A surface that mixes charged and hydrophobic side chains poses a double problem: a binder must cover the nonpolar patches while finding partners for the polar groups it takes out of water. The target here, an acyl-CoA thioester hydrolase from Micrococcaceae, offers such a surface to a 125-residue nanobody. All structures and binding outcomes below come from computational prediction, not measurement.

Target sequence: MHTVSLQMRWGDLDQYRHVNNVRYVQYLEDARVRLMHQPISDFAPDHPRGGDTLWDLIGPGKLAFIARQEIEYREATGYSTEPLEVRIGVSSLGASSFDYACEILSEGRLKVVAEVSVVLVDEGTGRPVRLPEALRDALAALSCPPVSLRRRRGAS

Starting nanobody: QVQLVESGGGVVQTGDSLMLSCTVSGHTSSVKVVGWFRQTPRKQREFVAAIYVGSDFEIYGNSVKGRFTVSRDNAKNMVYLRMNSLKPEDTAVYFCAVRLSTGGSFKTAERYNYWGQGTQVTVSS

Backbone model:
């Protein structure tokens, strides 16, 4: 997994001084934004296009759209001056899609796990497009097991 | 509606520094990214820099990386572009722009929803 450090903000807290559950979705977005725009060499040092970004490998006229998010809140997060750590890897590679496995830690404690399904689409047609081989190779460098999600408690 | 006004353009010499400002007003709570682009008469619009408002994550075009810095003052709804070590090739009209989404590359001008009028920067030899 690749790790992104994020600073929490006072405005992220609810009236009980815990991180609002909605804010975790924003932390997951921030981690994806950074991963998609940083040099590939930061997580795949031997990639032949290491100076490019994942967006450069995708090229123009494409969108990466979130098809599904599964989030499990393990423990409430109080305010900390230490950065949040978001661990992000790729748990699945499909033909036109891939899944991120994500973990959010505060002060070394696991707070949230998530699986995020992304579909690559053509902007003009809206149809799924195949992941380019260079993109698949870069994402494969982030390969990891799926996060463990529990569904015994029902919906929500 | 989001309104954008650039300022700070002018004529400078090679090697000089200049700071551009972008005032962002209107429905600013929906803004996800503020970007800077530049245009010359003979070239396509070029991505310069962007800042993601969620965490102030900064992105730079290859031709300006290491020389230009984008920053934000959230309290004033201002975004800045500090341009150091200016070259004649940096001569252009500079635009700030806003996008309301993060689902595509921040370098893609077509995905920016609102644009300023632009400010001229001229770098003399």
């Amino acid at each position: 997994m690749h790790t992104v450090s994020l600073q929490m903000r006072w405005g992220d807290l609810d009236q009980y001084r815990h991180v609002n559950n909605v804010r975790y979705v924003q932390y997951l977005e921030d981690a994806r934004v950074r991963l998609m725009h940083q040099p590939i060499s930061d997580f795949a040092p031997d990639h032949p296009r290491g100076g490019d970004t994942l967006w450069d490998l995708i090229g123009p006229g494409k969108l990466a759209f979130i098809a599904r998010q599964e989030i499990e809140y393990r423990e409430a997060t109080g305010y900390s001056t230490e950065p949040l750590e978001v661990r992000i890897g790729v748990s699945s590679l499909g033909a036109s899609s891939f899944d991120y496995a994500c973990e959010i830690l505060s002060e070394g404690r696991l707070k949230v796990v998530a699986e995020v399904s992304v579909v690559l689409v053509d902007e003009g047609t809206g149809r799924p497009v195949r992941l380019p081989e260079a993109l698949r190779d870069a994402l494969a460098a982030l390969s990891c097991p799926p996060v463990s999600l529990r569904r015994r408690r029902g919906a929500s | 509606q989001v309104q954008l006004v650039e300022s700070g353009g002018g004529v400078v010499q090679t090697g000089d520094s200049l700071m551009l400002s972008c005032t962002v007003s209107g429905h600013t709570s929906s803004v996800k990214v503020v970007g800077w682009f530049r245009q010359t008469p003979r070239k396509q619009r070029e991505f310069v820099a962007a800042i993601y408002v969620g965490s102030d994550f900064e992105i730079y075009g290859n031709s300006v990386k290491g020389r230009f810095t984008v920053s934000r003052d959230n309290a004033k709804n201002m975004v800045y572009l500090r341009m150091n070590s200016l070259k004649p090739e940096d001569t252009a009209v500079y635009f700030c722009a806003v996008r309301l989404s993060t689902g595509g590359s921040f370098k893609t001008a077509e995905r920016y929803n609102y644009w300023g009028q632009g400010t001229q920067v001229t770098v003399s030899s």

Numbering is sequential along each chain, not by an antibody scheme. Initially, the binder's CDR1 and CDR2 loops mainly face the target helix bearing Glu29, Asp30, Val33, Arg34 and His37. CDR3 meets that helix too, along with target Trp55 and the strand at Leu63 and Ala64. Each step alters the binder and is compared with the reference, the best design so far.

The first step, p.Gly103Thr with p.Phe106Val in CDR3, gives a large predicted loss. Thr103 keeps the backbone hydrogen bond to target Ala64 and adds packing on Phe65. However, Val106 loses the phenylalanine's contact with target Val33 and its backbone bond to His37, and binder Ser55 loses its hydrogen bonds.

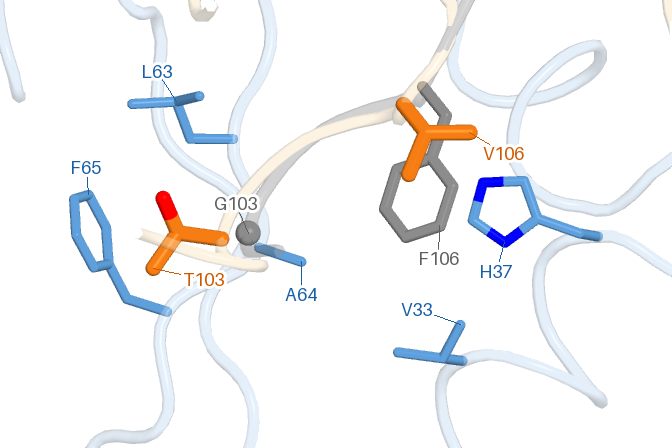
Substitutions p.Gly103Thr and p.Phe106Val near target Val33, His37, Ala64 and Phe65, with old side chains gray, new ones orange and target residues blue. The close-ups each come from a single predicted structure, whose polar contacts are dashed; some don't hold up in repeat predictions, and the text doesn't count them.

Combining p.Ile59Leu, p.Thr102Asn and p.Gly103Leu comes out behind in the prediction. Asn102 preserves the hydrogen bond to target Glu29, but Leu59 in CDR2 only grazes target His37. Leu103 trades the backbone bond to target Ala64 for packing on Phe65, possibly a poor exchange.

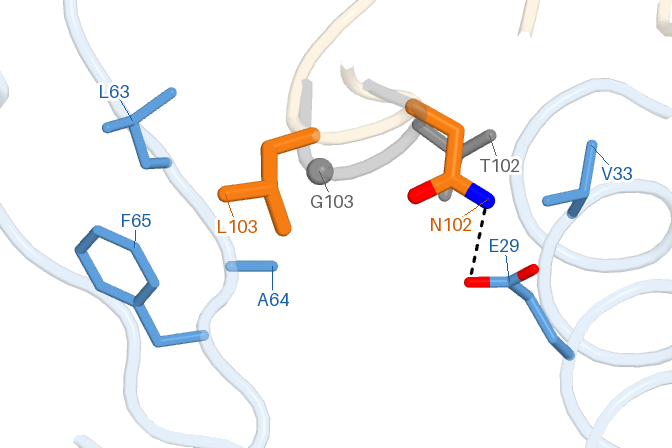
Substitutions p.Thr102Asn and p.Gly103Leu near target Glu29, Val33, Ala64 and Phe65.

Together, p.Ser55Thr, p.Phe106Ile and p.Arg111Asn are predicted to be very damaging. No reliable binding arrangement emerges, so blame cannot be assigned. In the reference, these positions supply hydrogen bonds to target Asp30 and Arg34, packing on Val33 and His37, and a salt bridge to Glu123.

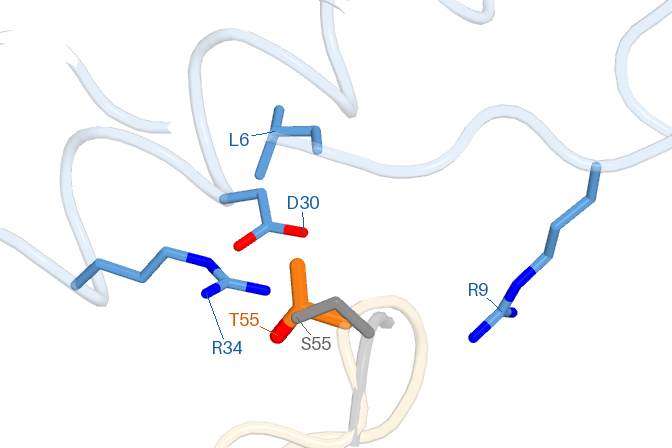
Substitution p.Ser55Thr, overlaid on the reference pose, near target Asp30 and Arg34.

The CDR3 pair p.Gly104Ile and p.Lys107Thr falls far behind in the prediction, with its placement uncertain. Lys107 has no lasting target contact, while Gly104 skims target His37, Trp55 and Leu63. A branched side chain may not suit the glycine's space or backbone shape.

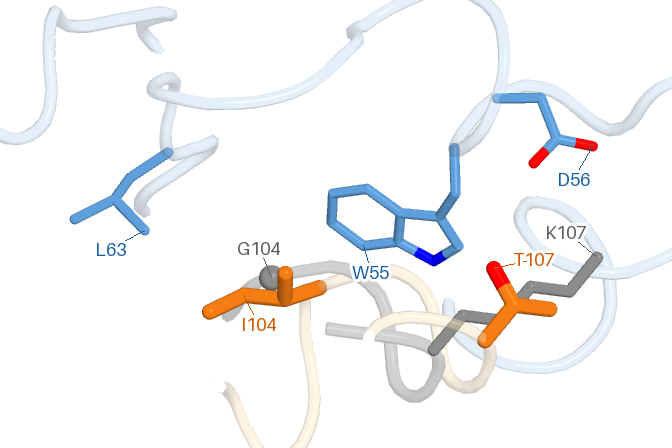
Substitutions p.Gly104Ile and p.Lys107Thr, with target Trp55, Asp56 and Leu63.

With p.Phe57Tyr and p.Ser105Leu, the predicted loss is large. Phe57 lies against target Val33, Arg34 and His37, and Ser105 against Trp55. Both replacements add bulk, but the variant cannot be placed dependably enough to reveal a cause.

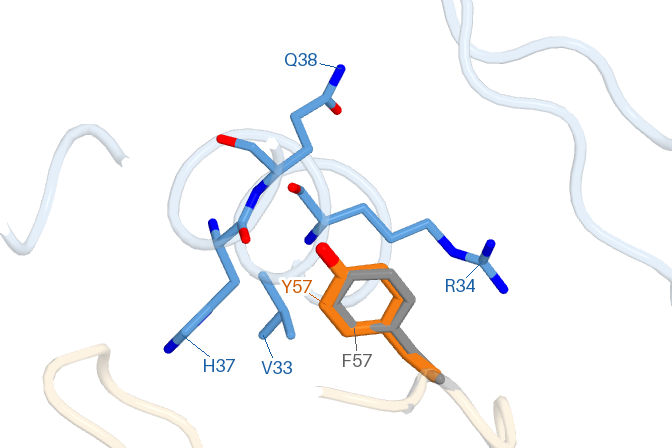
Substitution p.Phe57Tyr, overlaid on the reference pose, near target Val33, Arg34 and His37.

Pairing p.Ser55Ala with p.Gly103Asp yields a predicted gain. Ala55 gives up hydrogen bonds to target Asp30 and Arg34 and simply packs on Asp30, while binder Tyr52 switches its hydrogen bond from target Glu29 to Asp30. Asp103 retains the backbone bond to target Ala64. These contacts do not clearly explain the gain, but both substitutions enter the reference.

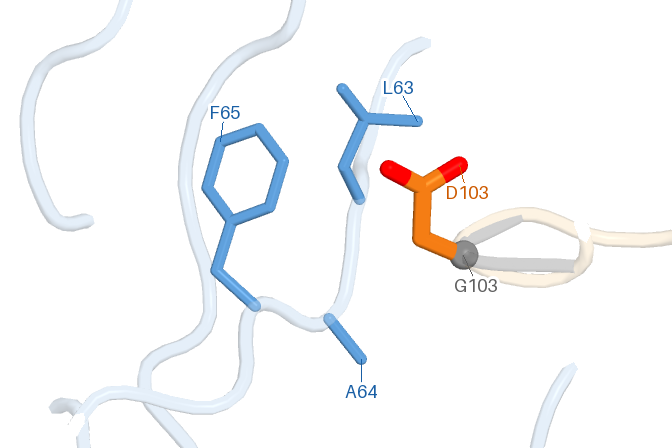
Substitution p.Gly103Asp beside target Leu63, Ala64 and Phe65.

Next, p.Lys32Arg and p.Phe57Gln prove damaging in the prediction. Arg32 in CDR1 keeps the salt bridge to target Glu29. Gln57 hydrogen-bonds to the backbone of target Arg34 but leaves His37, suggesting that a flexible amide poorly replaces a broad ring.

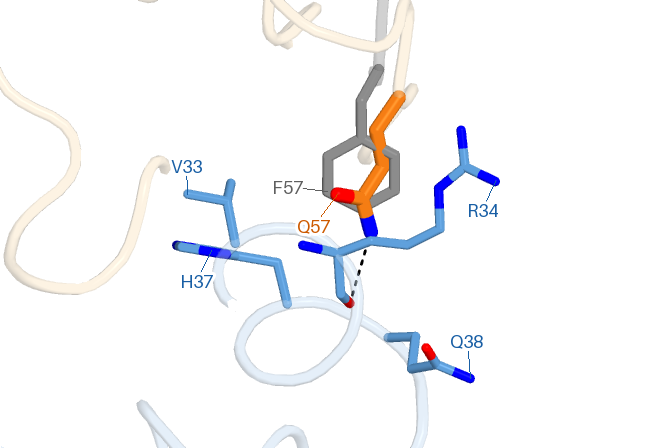
Substitution p.Phe57Gln beside target Val33, Arg34 and His37.

The combination of p.Gly54Ser, p.Phe57Tyr and p.Ser105Pro is predicted to be advantageous and becomes the reference. Where glycine offered only a backbone bond to target Arg9, Ser54 hydrogen-bonds to target Gln26 and Asp30. Tyr57 lies across target Leu6, Asp30, Val33 and Arg34, bonding to the Asp30 backbone. Pro105 maintains contact with target Trp55 and may stiffen CDR3. Credit cannot be divided, but Tyr57 is evidently acceptable in this company.

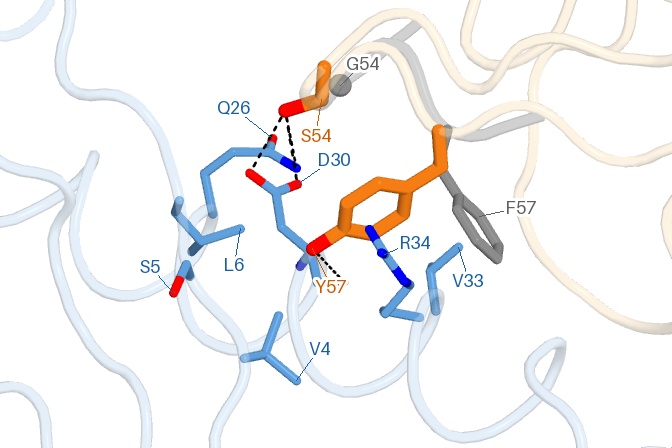
Substitutions p.Phe57Tyr and p.Gly54Ser near target Leu6, Gln26, Asp30, Val33 and Arg34.

Introducing p.Ser54Arg with the reversion p.Pro105Ser brings a predicted loss. Arg54 forms a salt bridge with target Asp30 but approaches the like charges of Arg9 and Arg23. Ser105 only brushes target Trp55, and binder Tyr52, Thr102 and Phe106 each lose hydrogen bonding.

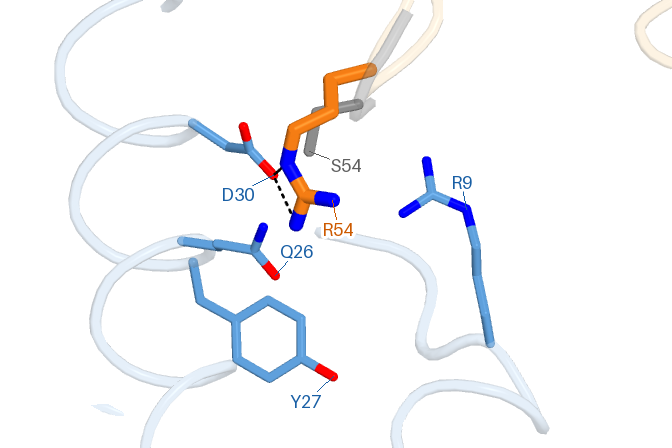
Substitution p.Ser54Arg among target Arg9, Gln26 and Asp30.

The step with p.Tyr57Arg and p.Gly104Tyr comes out far behind in the prediction. Arg57 pairs with target Asp30, but sits near the positive Arg34 and abandons Leu6 and Val33. Tyr104 reaches target Gly61, Lys62 and Leu63, yet these new contacts apparently cannot offset losing the ring at 57, the glycine at 104, or both.

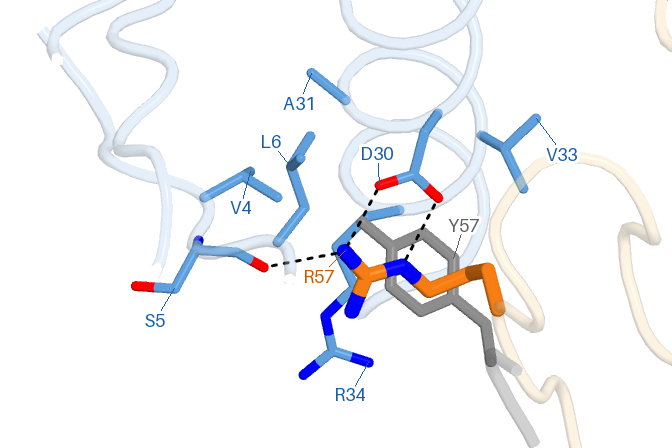
Substitution p.Tyr57Arg near target Leu6, Asp30, Val33 and Arg34.

Replacing binder residues in CDR1 and CDR3 through p.Val33Ala and p.Arg99Ala comes out ahead in the prediction, and both are carried forward. Neither position steadily touches the target before or after. Elsewhere, binder Lys32, Tyr52 and Thr102 gain a salt bridge, a hydrogen bond and packing, respectively, with target Glu29, while binder Phe106 leaves target Val33. The smaller side chains may let the loops settle differently.

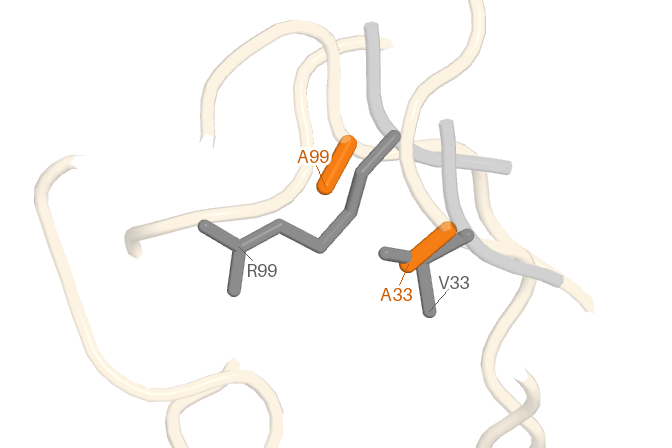
Binder substitutions p.Val33Ala and p.Arg99Ala, with no target residue near enough to draw.

A large predicted loss follows p.Asp103Phe, p.Gly104Ala and p.Pro105Leu. Phe103 matches the aspartate's backbone bond to target Ala64 and packing on Phe65, Ala104 makes only glancing contact, and Leu105 still meets target Trp55. Binder Phe106, however, loses its backbone bond to target His37, hinting at a distorted loop.

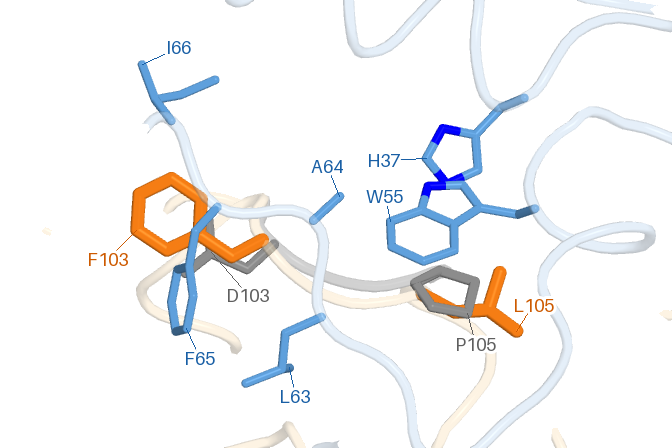
Substitutions p.Asp103Phe and p.Pro105Leu near target His37, Trp55, Ala64 and Phe65.

For p.Tyr52Thr with p.Asp103Tyr, the prediction is a heavy loss. Tyr103 preserves the contacts with target Ala64 and Phe65. Tyr52 in CDR2 hydrogen-bonds to target Gln26, Glu29 and Asp30 and packs on Asp30 and Val33, whereas the short Thr52 scarcely reaches Val33, making it the likelier cause.

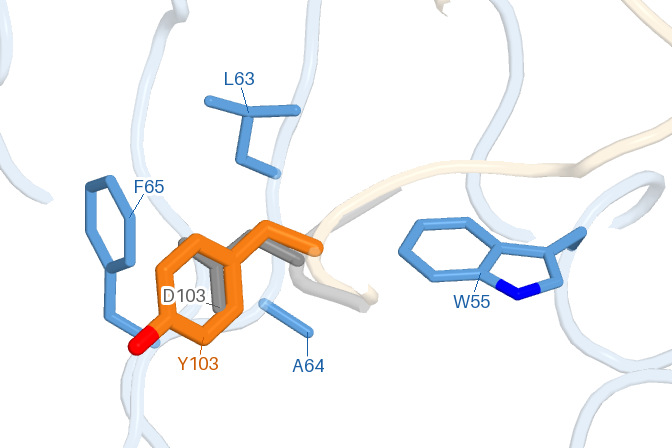
Substitution p.Asp103Tyr near target Trp55, Ala64 and Phe65.

The set p.Ser54Glu, p.Ile59Tyr and p.Arg111Val is predicted to be damaging. Glu54 forms salt bridges with target Arg9 and Arg23 but lies close to the negative Asp30, mirroring arginine's conflict there. Tyr59 still packs on target His37. Val111 forfeits contact with target Leu63 and Glu123, and binder Lys32 and Tyr52 release target Glu29.

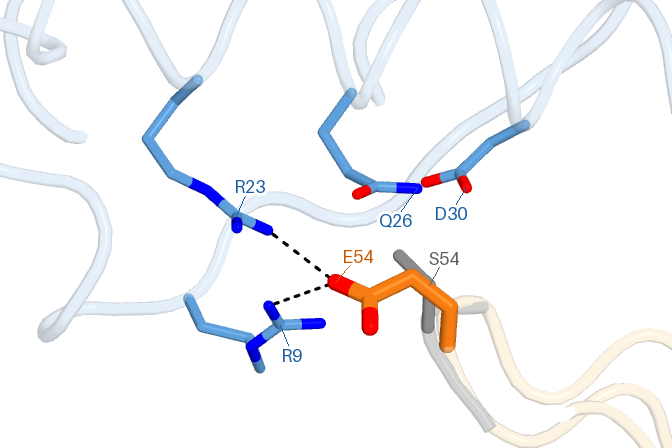
Substitution p.Ser54Glu among target Arg9, Arg23, Gln26 and Asp30.

Changing CDR2 by p.Tyr57Phe and p.Ile59Val is predicted to be tolerated, with essentially no change, and the reference stands. Tyr57 by now packs on target Arg34 and His37; Phe57 does likewise and adds Val33. Val59 still meets target His37. The hydroxyl at 57 thus appears dispensable.

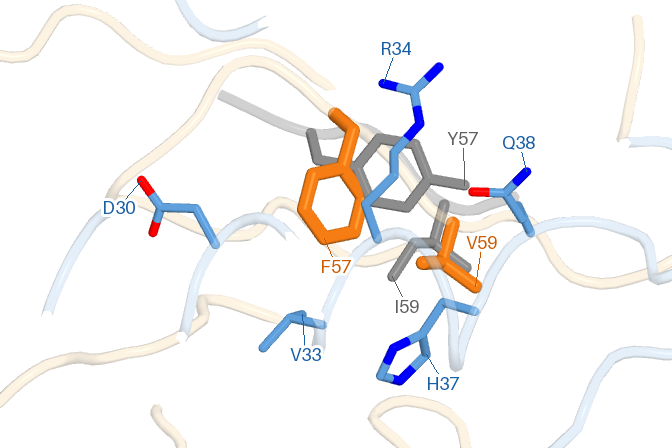
Substitutions p.Tyr57Phe and p.Ile59Val along target Val33, Arg34 and His37.

With p.Ser54Tyr, p.Ile59Pro and p.Arg111Thr, the design trails far behind in the prediction. Tyr54 packs on target Gln26 but loses the serine's hydrogen bonds to target Arg9, Gln26 and Asp30. Pro59 and Thr111 make no lasting contact, so support is withdrawn from target His37, Leu63 and Glu123 as well.

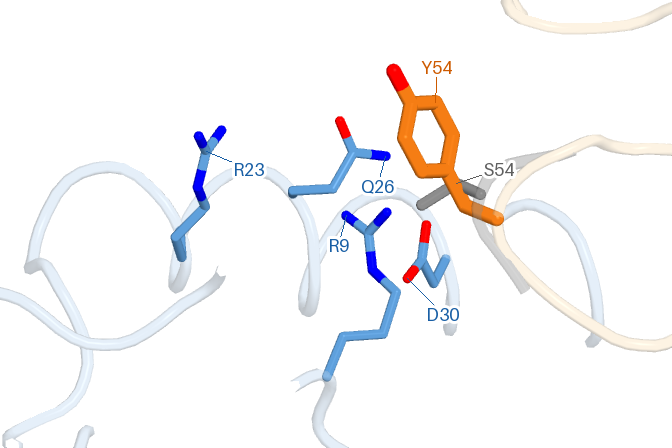
Substitution p.Ser54Tyr near target Arg9, Arg23, Gln26 and Asp30.

Applying p.Tyr52Pro and p.Tyr57Thr produces a large predicted loss. Pro52 touches only target Val33, and Thr57 only target Arg34. Removing both rings uncovers part of the helix and eliminates the hydrogen bonds from position 52; proline may also reshape CDR2.

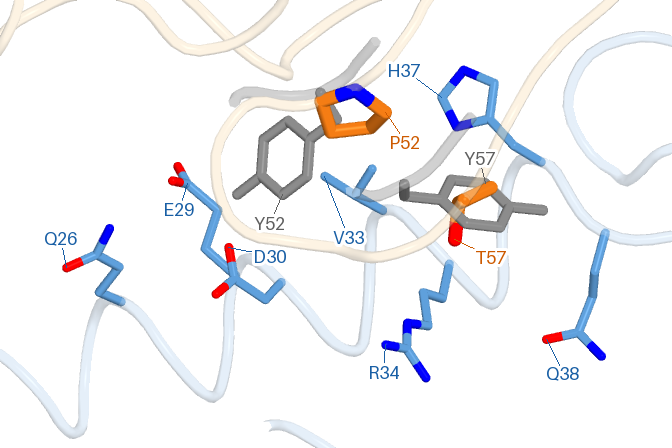
Substitutions p.Tyr52Pro and p.Tyr57Thr facing target Gln26, Glu29, Asp30, Val33, Arg34 and His37.

The pair p.Tyr52Phe and p.Arg111Tyr comes out behind in the prediction. Phe52 keeps the packing on target Asp30 and Val33 but has no hydroxyl for hydrogen bonding. Tyr111 packs on target Leu63 and bonds to the Lys62 backbone, but loses the salt bridge to Glu123, which now lies near binder Glu110. Either polar loss could matter.

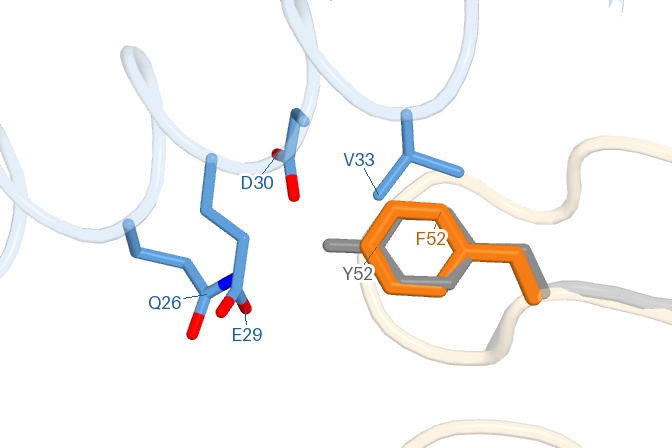
Substitution p.Tyr52Phe beside target Gln26, Glu29, Asp30 and Val33.

The best design overall carries p.Val33Ala, p.Gly54Ser, p.Ser55Ala, p.Phe57Tyr, p.Arg99Ala, p.Gly103Asp and p.Ser105Pro. It shows a large predicted gain over the start, and its interface is modelled with confidence.

Final nanobody: QVQLVESGGGVVQTGDSLMLSCTVSGHTSSVKAVGWFRQTPRKQREFVAAIYVSADYEIYGNSVKGRFTVSRDNAKNMVYLRMNSLKPEDTAVYFCAVALSTDGPFKTAERYNYWGQGTQVTVSS

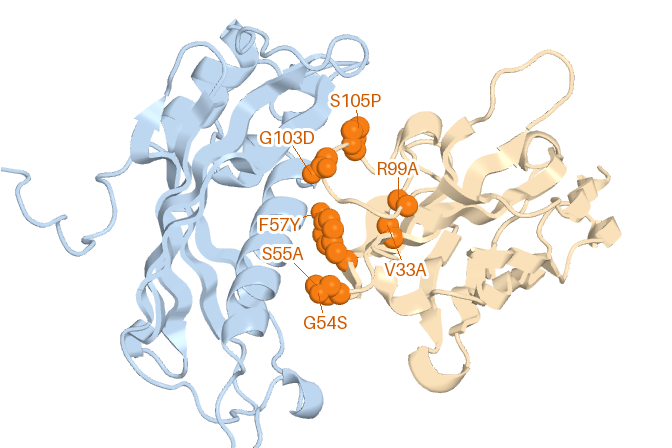
The final complex, with the target pale blue, the binder pale orange and side chains that differ from the start as orange spheres.

Because every step combines substitutions, preferences at single positions remain inferences. Along the target helix, the predictions favor binder Lys32, Tyr52 and Thr102 around target Glu29, with the tyrosine supplying both a ring and a hydroxyl. Binder position 54 suits a small, neutral hydrogen-bonding residue between the target's arginines and Asp30, and alanine suffices at 55. Target Arg34 and His37 call for an aromatic ring at binder 57, supported on His37 by isoleucine or valine at 59 and by Phe106.

In CDR3, the predictions favor Asp103 with its backbone bonded to target Ala64, glycine at 104, proline against target Trp55, and Arg111 spanning target Leu63 and Glu123. Alanines at binder 33 and 99 appear to help indirectly. They disfavor designs with charge or bulk at 54, loss of the rings at 52, 57 or 106, large hydrophobic residues at 103 to 105, or replacement of Arg111.